Designing a minibinder against a DUF4315 family protein

Our target was a DUF4315 family protein from Anaerotruncus, or possibly one domain of it: MSNKELTSKIDRLREMRAEIDQKQKEADRLADTIKAEMLRRNVEEVETDSTKATYKVVKSSRLDTAALKESHGKIYERFLKAIETRRFVVSMV

The starting binder was a helical protein of 65 residues: SEAKKRLVKSLIDNLADSYDAAIAKADKALDRGQITEEQHDEIENALNETGLEILAGIIAIANAQ

Predicted structure:
Amino acid sequence: MSNKELTSKIDRLREMRAEIDQKQKEADRLADTIKAEMLRRNVEEVETDSTKATYKVVKSSRLDTAALKESHGKIYERFLKAIETRRFVVSMV
Amino acid sequence: SEAKKRLVKSLIDNLADSYDAAIAKADKALDRGQITEEQHDEIENALNETGLEILAGIIAIANAQ
């Protein structure tokens, strides 16, 4: 492989990574728009001909890291807390 | 000792920060459709279990004579 070929491939890789990053940002903005409309309509699910989007509260557990930092390690099992997050999922139907 | 107290604090702060960063990445990946809900829940559970194991080790150091 020539030096010109190597440098051309490196430049093209950087361009491709920038394109992927831009597309990701565009998709994130679109997802935020869909979430906002679903909240405005007060719906947790929207279905198209081929896909479904859900945006609903899901319960789980996580470490209470703020409490953990404040405790300096004094109490072990107190640091799990119940949480709720609003989960956005787009899937094929 | 004071040196032990500083070490324990540093280990707890690092654990908390690493856990928060890993959870945030898992949440983002799910939101972006890069992983499934099942995969996200597996990651969350593993992070909780690993975090509690590391915390137990740090507490054992803090309580050692």

The site centred on the target's strand, helix and loop from Ser60 to Leu80, together with a strand around Arg87 and a helical face from Gln24 to Lys35. All structures and binding outcomes were computed rather than measured.

The first candidate, N45D, was predicted to be neutral for binding. Neither asparagine nor aspartate at this spot on the binder's second helix made lasting contact with the target, so the added charge probably had little to act on. The starting design stayed.

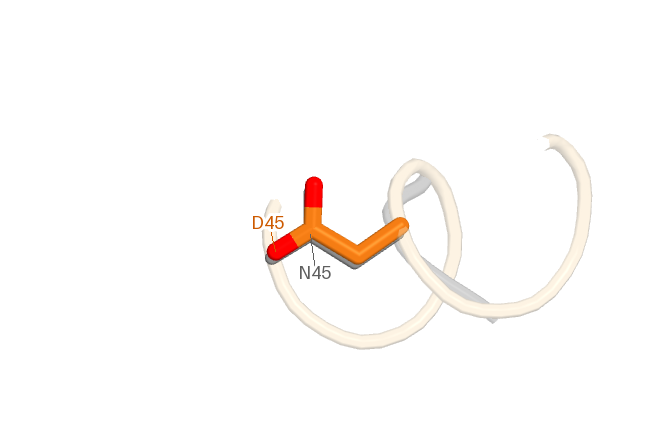
N45D is shown with no target residue near enough to draw; in close-ups, old side chains are gray, new ones orange and target residues blue. Only one of the repeated predictions is pictured each time, with dashes for its possible hydrogen bonds; the text follows the consensus of the predictions, so the two can differ.

The D31F variant was predicted to bind worse. Asp31, on the binder's first helix, had formed a salt bridge with target Lys35. Phenylalanine offered no charge for that pairing, and the complex could not be modelled reliably.

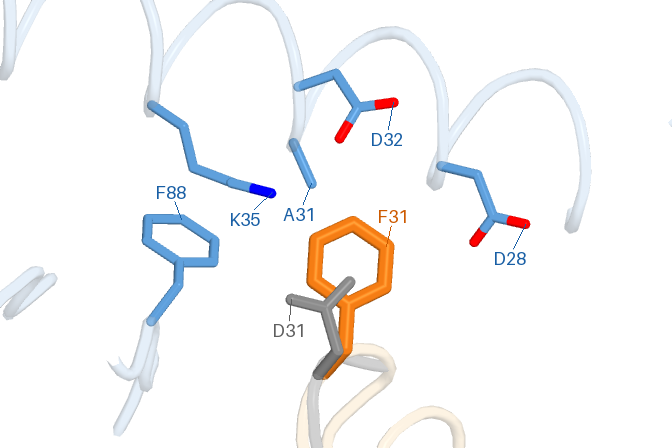
D31F is shown with target Asp28, Lys35 and Phe88.

With D31Y, we saw looser predicted binding. The binder's placement again became uncertain, suggesting that a hydroxyl on the ring could not replace a carboxylate opposite target Lys35.

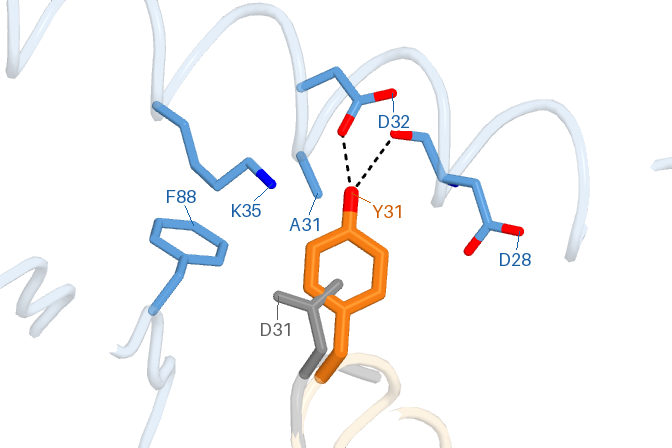
D31Y is shown with target Asp28, Lys35 and Phe88.

For modelled binding, D31A was detrimental. Even small alanine left the docking uncertain, which pointed to the lost salt bridge more than to crowding.

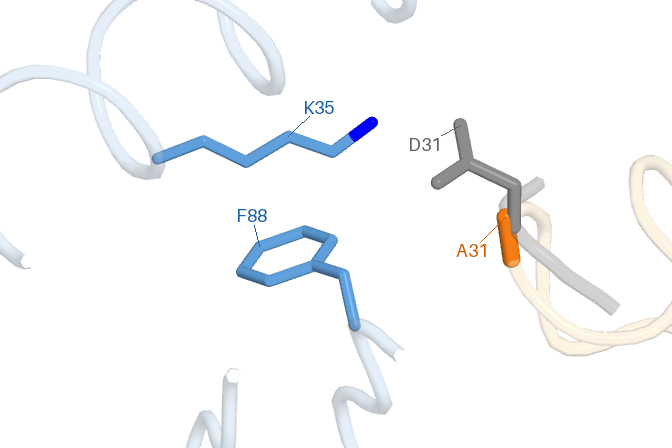
D31A is shown with target Lys35 and Phe88.

The K9E variant was predicted to bind better and became the best design so far. On the binder's first helix, Lys9 had only grazed target His72. Glu9 settled against it, and binder Asp13 gained a hydrogen bond to the same histidine. An acid plausibly suited a ring that can donate hydrogen bonds and carry positive charge.

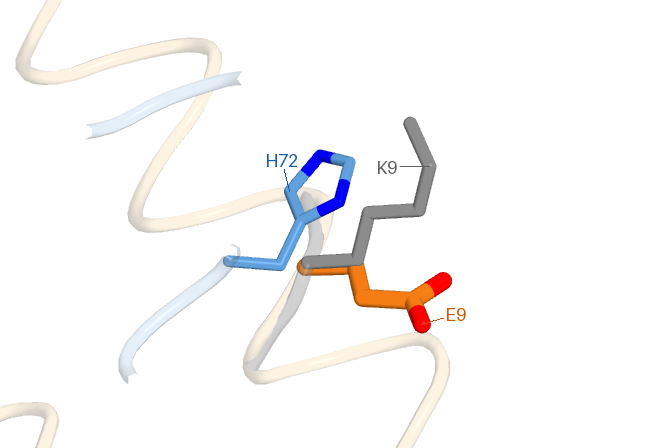
K9E is shown with target His72.

Adding Y19V gave looser predicted binding. Tyr19, on the binder's first helix, had rested against target Arg62, Leu63 and Thr65 and hydrogen-bonded to the Leu63 backbone. The shorter valine lost that bond and the Arg62 contact. Binder Asn48 picked up both, apparently without making up for the tyrosine.

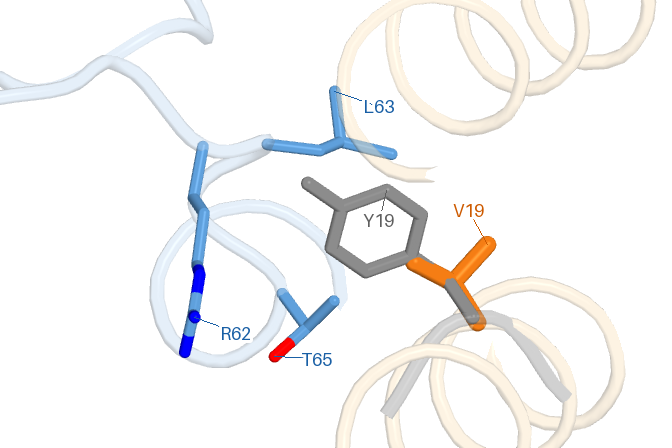
Y19V is shown with target Arg62, Leu63 and Thr65.

D31W was strongly detrimental to predicted binding. The bridge to target Lys35 was gone, and no dependable arrangement emerged. Tryptophan's bulk may have compounded the loss of charge.

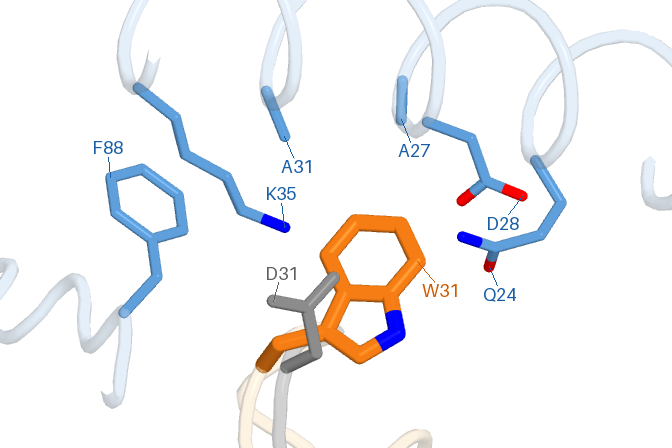
D31W is shown with target Gln24, Asp28, Lys35 and Phe88.

The E9K+L30Y+I59M variant was expected to bind worse. The restored Lys9 still met target His72, but binder Asp13 lost its hydrogen bond there. On the first helix, Tyr30 gave up leucine's contact with target Arg87, while binder Glu37 stopped nestling against target Arg87 and Val89. On the second helix, Met59 touched target Gly73 and Tyr76 instead of Ile75. The blame could not be pinned on one replacement.

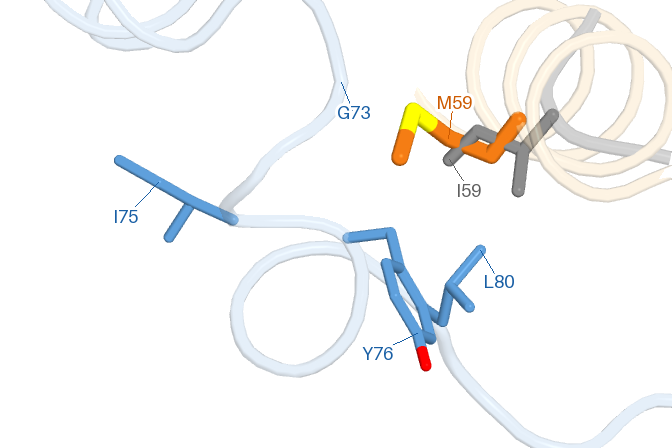
I59M is shown with target Gly73, Ile75, Tyr76 and Leu80.

With A16G, modelled binding loosened. Binder Ala16 had fitted against target Thr65 and Lys69, which glycine scarcely reached. Removing the methyl group probably cost packing and may have made the first helix less stable.

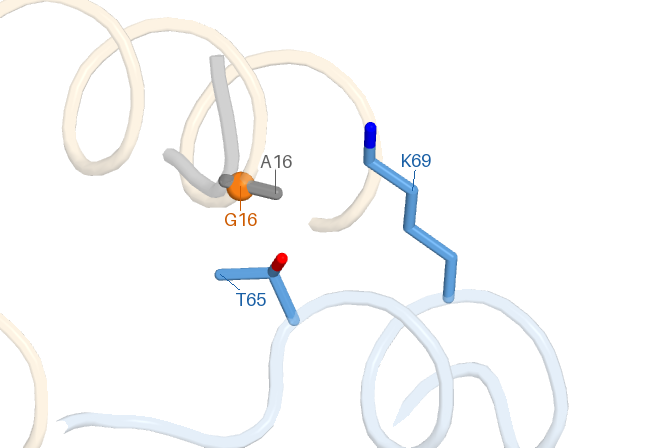
A16G is shown with target Thr65 and Lys69.

For predicted binding, D31L+E37S+D41E was highly detrimental. Binder Asp31 had paired with target Lys35, and Glu37 and Asp41 on the binder's second helix with target Arg87. Removing two acids and lengthening the third likely disrupted these pairings, although the resulting structure was too uncertain to show how.

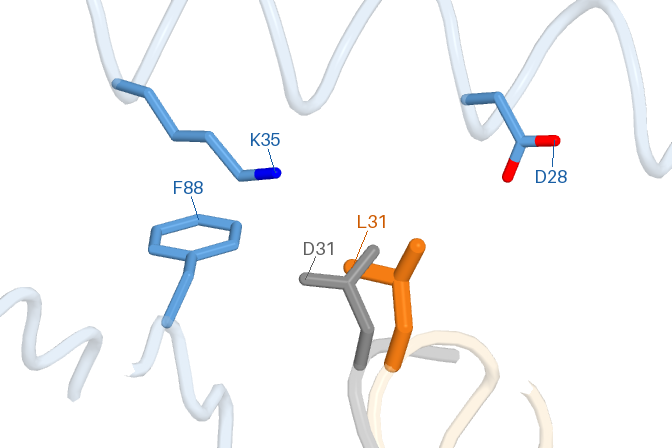
D31L is shown with target Asp28, Lys35 and Phe88.

The D17W variant was predicted to bind far worse. Asp17, on the binder's first helix, had made a salt bridge with target Lys69. A large neutral ring could not reproduce it, which may explain why the binder found no convincing position.

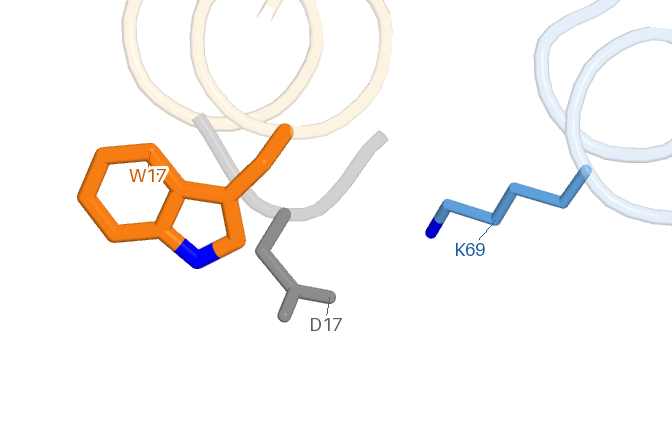
D17W is shown with target Lys69.

Introducing Y19F+R32K+E44R gave much looser computed binding, with no trustworthy complex. Binder Phe19 lacked the hydroxyl that had bonded to target Leu63, while Lys32 kept the charge, though not the shape, of the arginine that had paired with target Asp28. On the binder's second helix, Glu44 had hydrogen-bonded to target Ser60 and bridged to target Arg62, so arginine there could have been repelled. These effects were not separated.

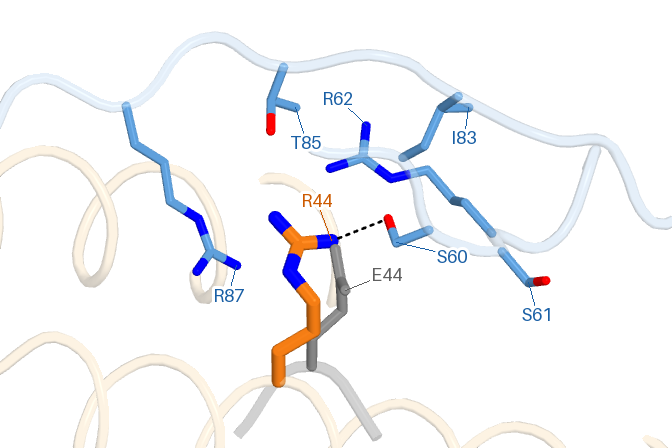
E44R is shown with target Ser60, Ser61, Arg62 and Arg87.

For predicted binding, I59Q was highly beneficial, and it joined K9E in the best design so far. Binder Ile59 had leaned on target Ile75, whereas glutamine only brushed target Lys74, Ile75, Tyr76 and Phe79. Elsewhere, binder His40 gained a hydrogen bond to target Arg87, while binder Ile12 and Asp13 lost contacts with target His72. A polar side chain may have suited the edge of this loop, but the contacts did not explain so large a gain.

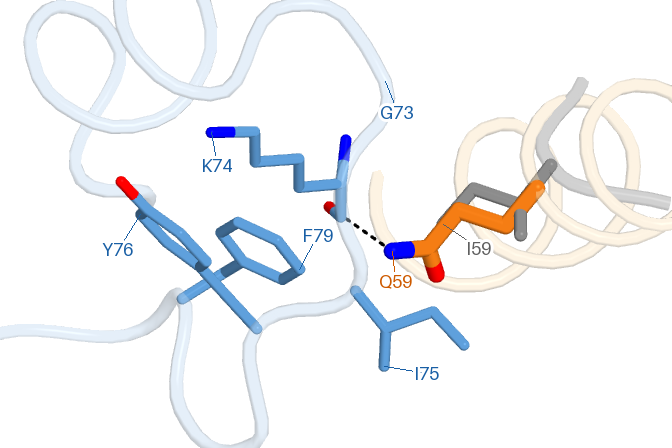
I59Q is shown with target Lys74, Ile75, Tyr76 and Phe79.

The R32E variant was expected to bind much worse. This position on the binder's first helix still touched target Gln24, but its salt bridge with target Asp28 became a close encounter between negative charges. That repulsion probably outweighed the contact binder Ile12 regained with target His72.

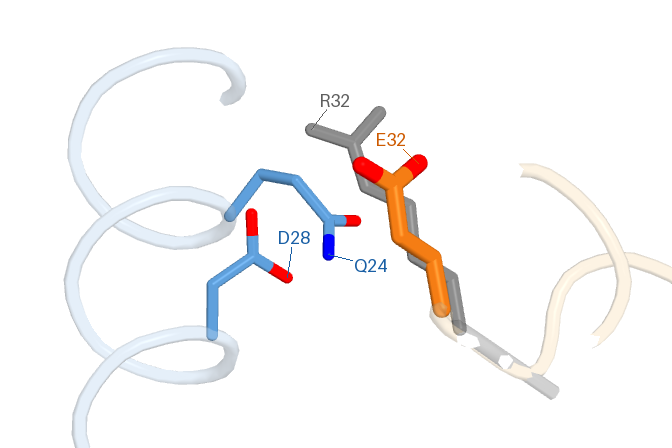
R32E is shown with target Gln24 and Asp28.

With D31E+H40F+N48S, we saw far looser predicted binding. Binder Glu31 kept the bridge to target Lys35 but came close to the like charge of target Asp32. On the second helix, Phe40 lay against target Arg87 without histidine's hydrogen bond, and the short Ser48 lost asparagine's bond to the target Ser61 backbone and its contact with target Leu80. Any of these could have contributed.

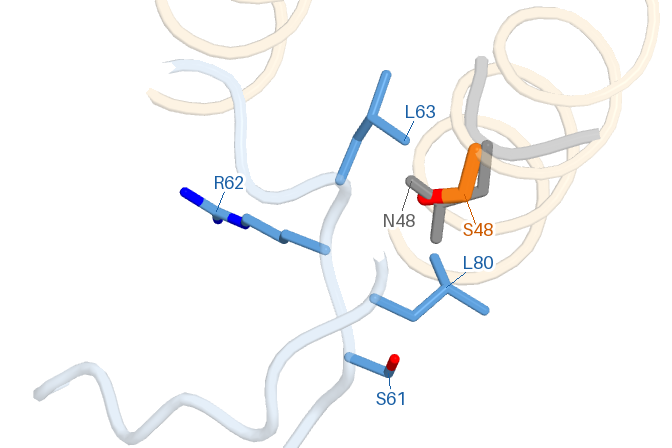
N48S is shown with target Ser61, Arg62, Leu63 and Leu80.

I23P+L30V+L52I was severely detrimental to modelled binding. Binder Ile23 had touched target Arg62, Leu30 had met target Arg87, and Leu52 had sat against target Leu63 and Leu80. The new binder could not be placed with confidence. Proline may have distorted the first helix, though it was never tested alone.

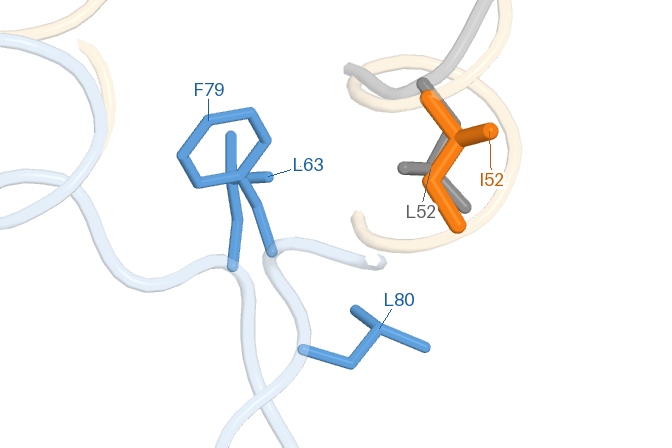
L52I is shown with target Leu63, Phe79 and Leu80.

The I23M+Q34K+L52M variant was predicted to bind better, and all three replacements entered the best design so far. Binder Met23 preserved the contact with target Arg62. In the binder's loop, Lys34 hydrogen-bonded to target Gln24, which glutamine had hardly reached. On the second helix, Met52 traded target Leu63 and Leu80 for Arg78. Longer, flexible side chains may have fitted better, but the credit belonged to the set.

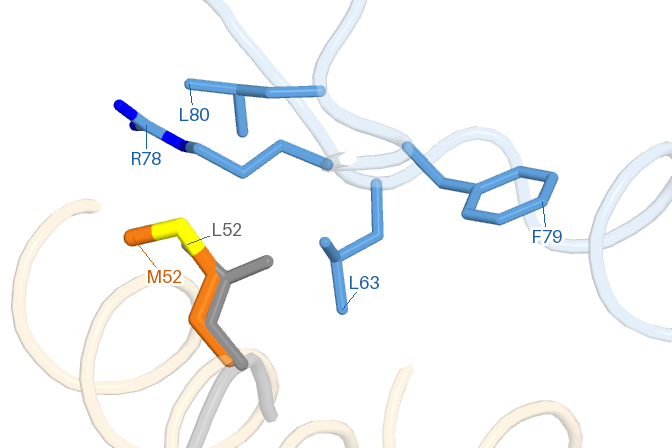
L52M is shown with target Leu63, Arg78, Phe79 and Leu80.

Introducing V8A gave looser predicted binding. Val8, on the binder's first helix, had rested against target Gly73, and alanine seemed too short to hold that contact. Valine stayed.

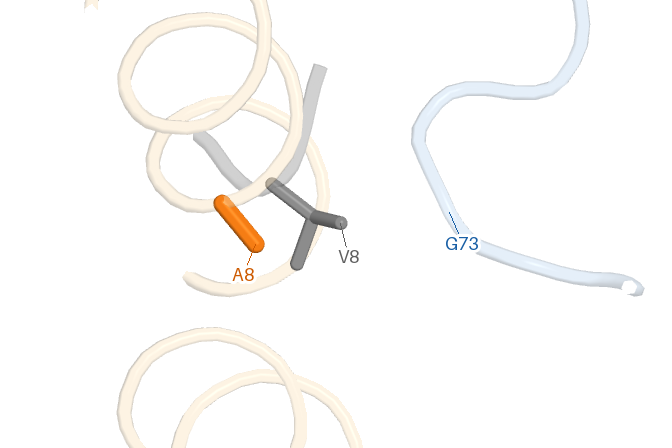
V8A is shown with target Gly73.

The best design overall carried K9E+I23M+Q34K+L52M+I59Q, had a confidently modelled interface, and was predicted to bind far better than the start: SEAKKRLVESLIDNLADSYDAAMAKADKALDRGKITEEQHDEIENALNETGMEILAGIQAIANAQ

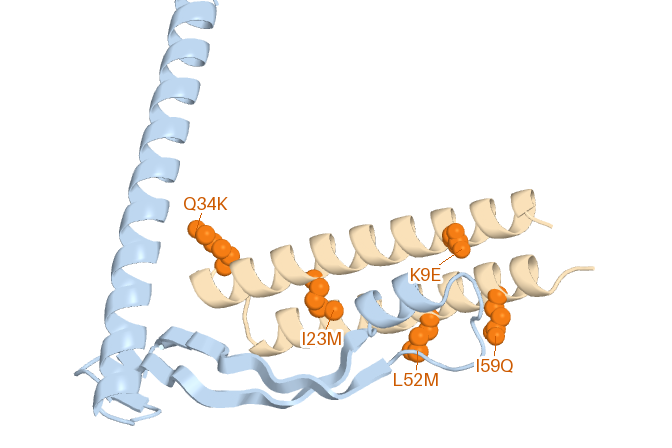
The final complex is shown with the target pale blue, the binder pale orange and side chains that differ from the start as orange spheres.

So what did this target want? The predictions favored matched charges: binder Asp17 facing target Lys69, Asp31 facing target Lys35, and Arg32 facing target Asp28, each supported by single replacements. The best design also kept Asp27 and Glu44 against target Arg62, and Glu37, His40 and Asp41 around target Arg87, though none of these was tested individually.

Alongside those charges, the predictions favored close packing from binder Val8 and Ala16, and Tyr19 for its ring and its bond to the target backbone. Near the target's loop, they preferred glutamate at binder position 9 and especially glutamine at 59, which in the final model hydrogen-bonded to target His72 and the target Ile75 backbone, respectively. Binder Met23, Lys34 and Met52 were favored as a group. The changes to avoid, by these predictions, were neutralizing or reversing a paired charge, putting a bulky ring in place of a bridging aspartate, and trimming side chains that already fitted closely against the target.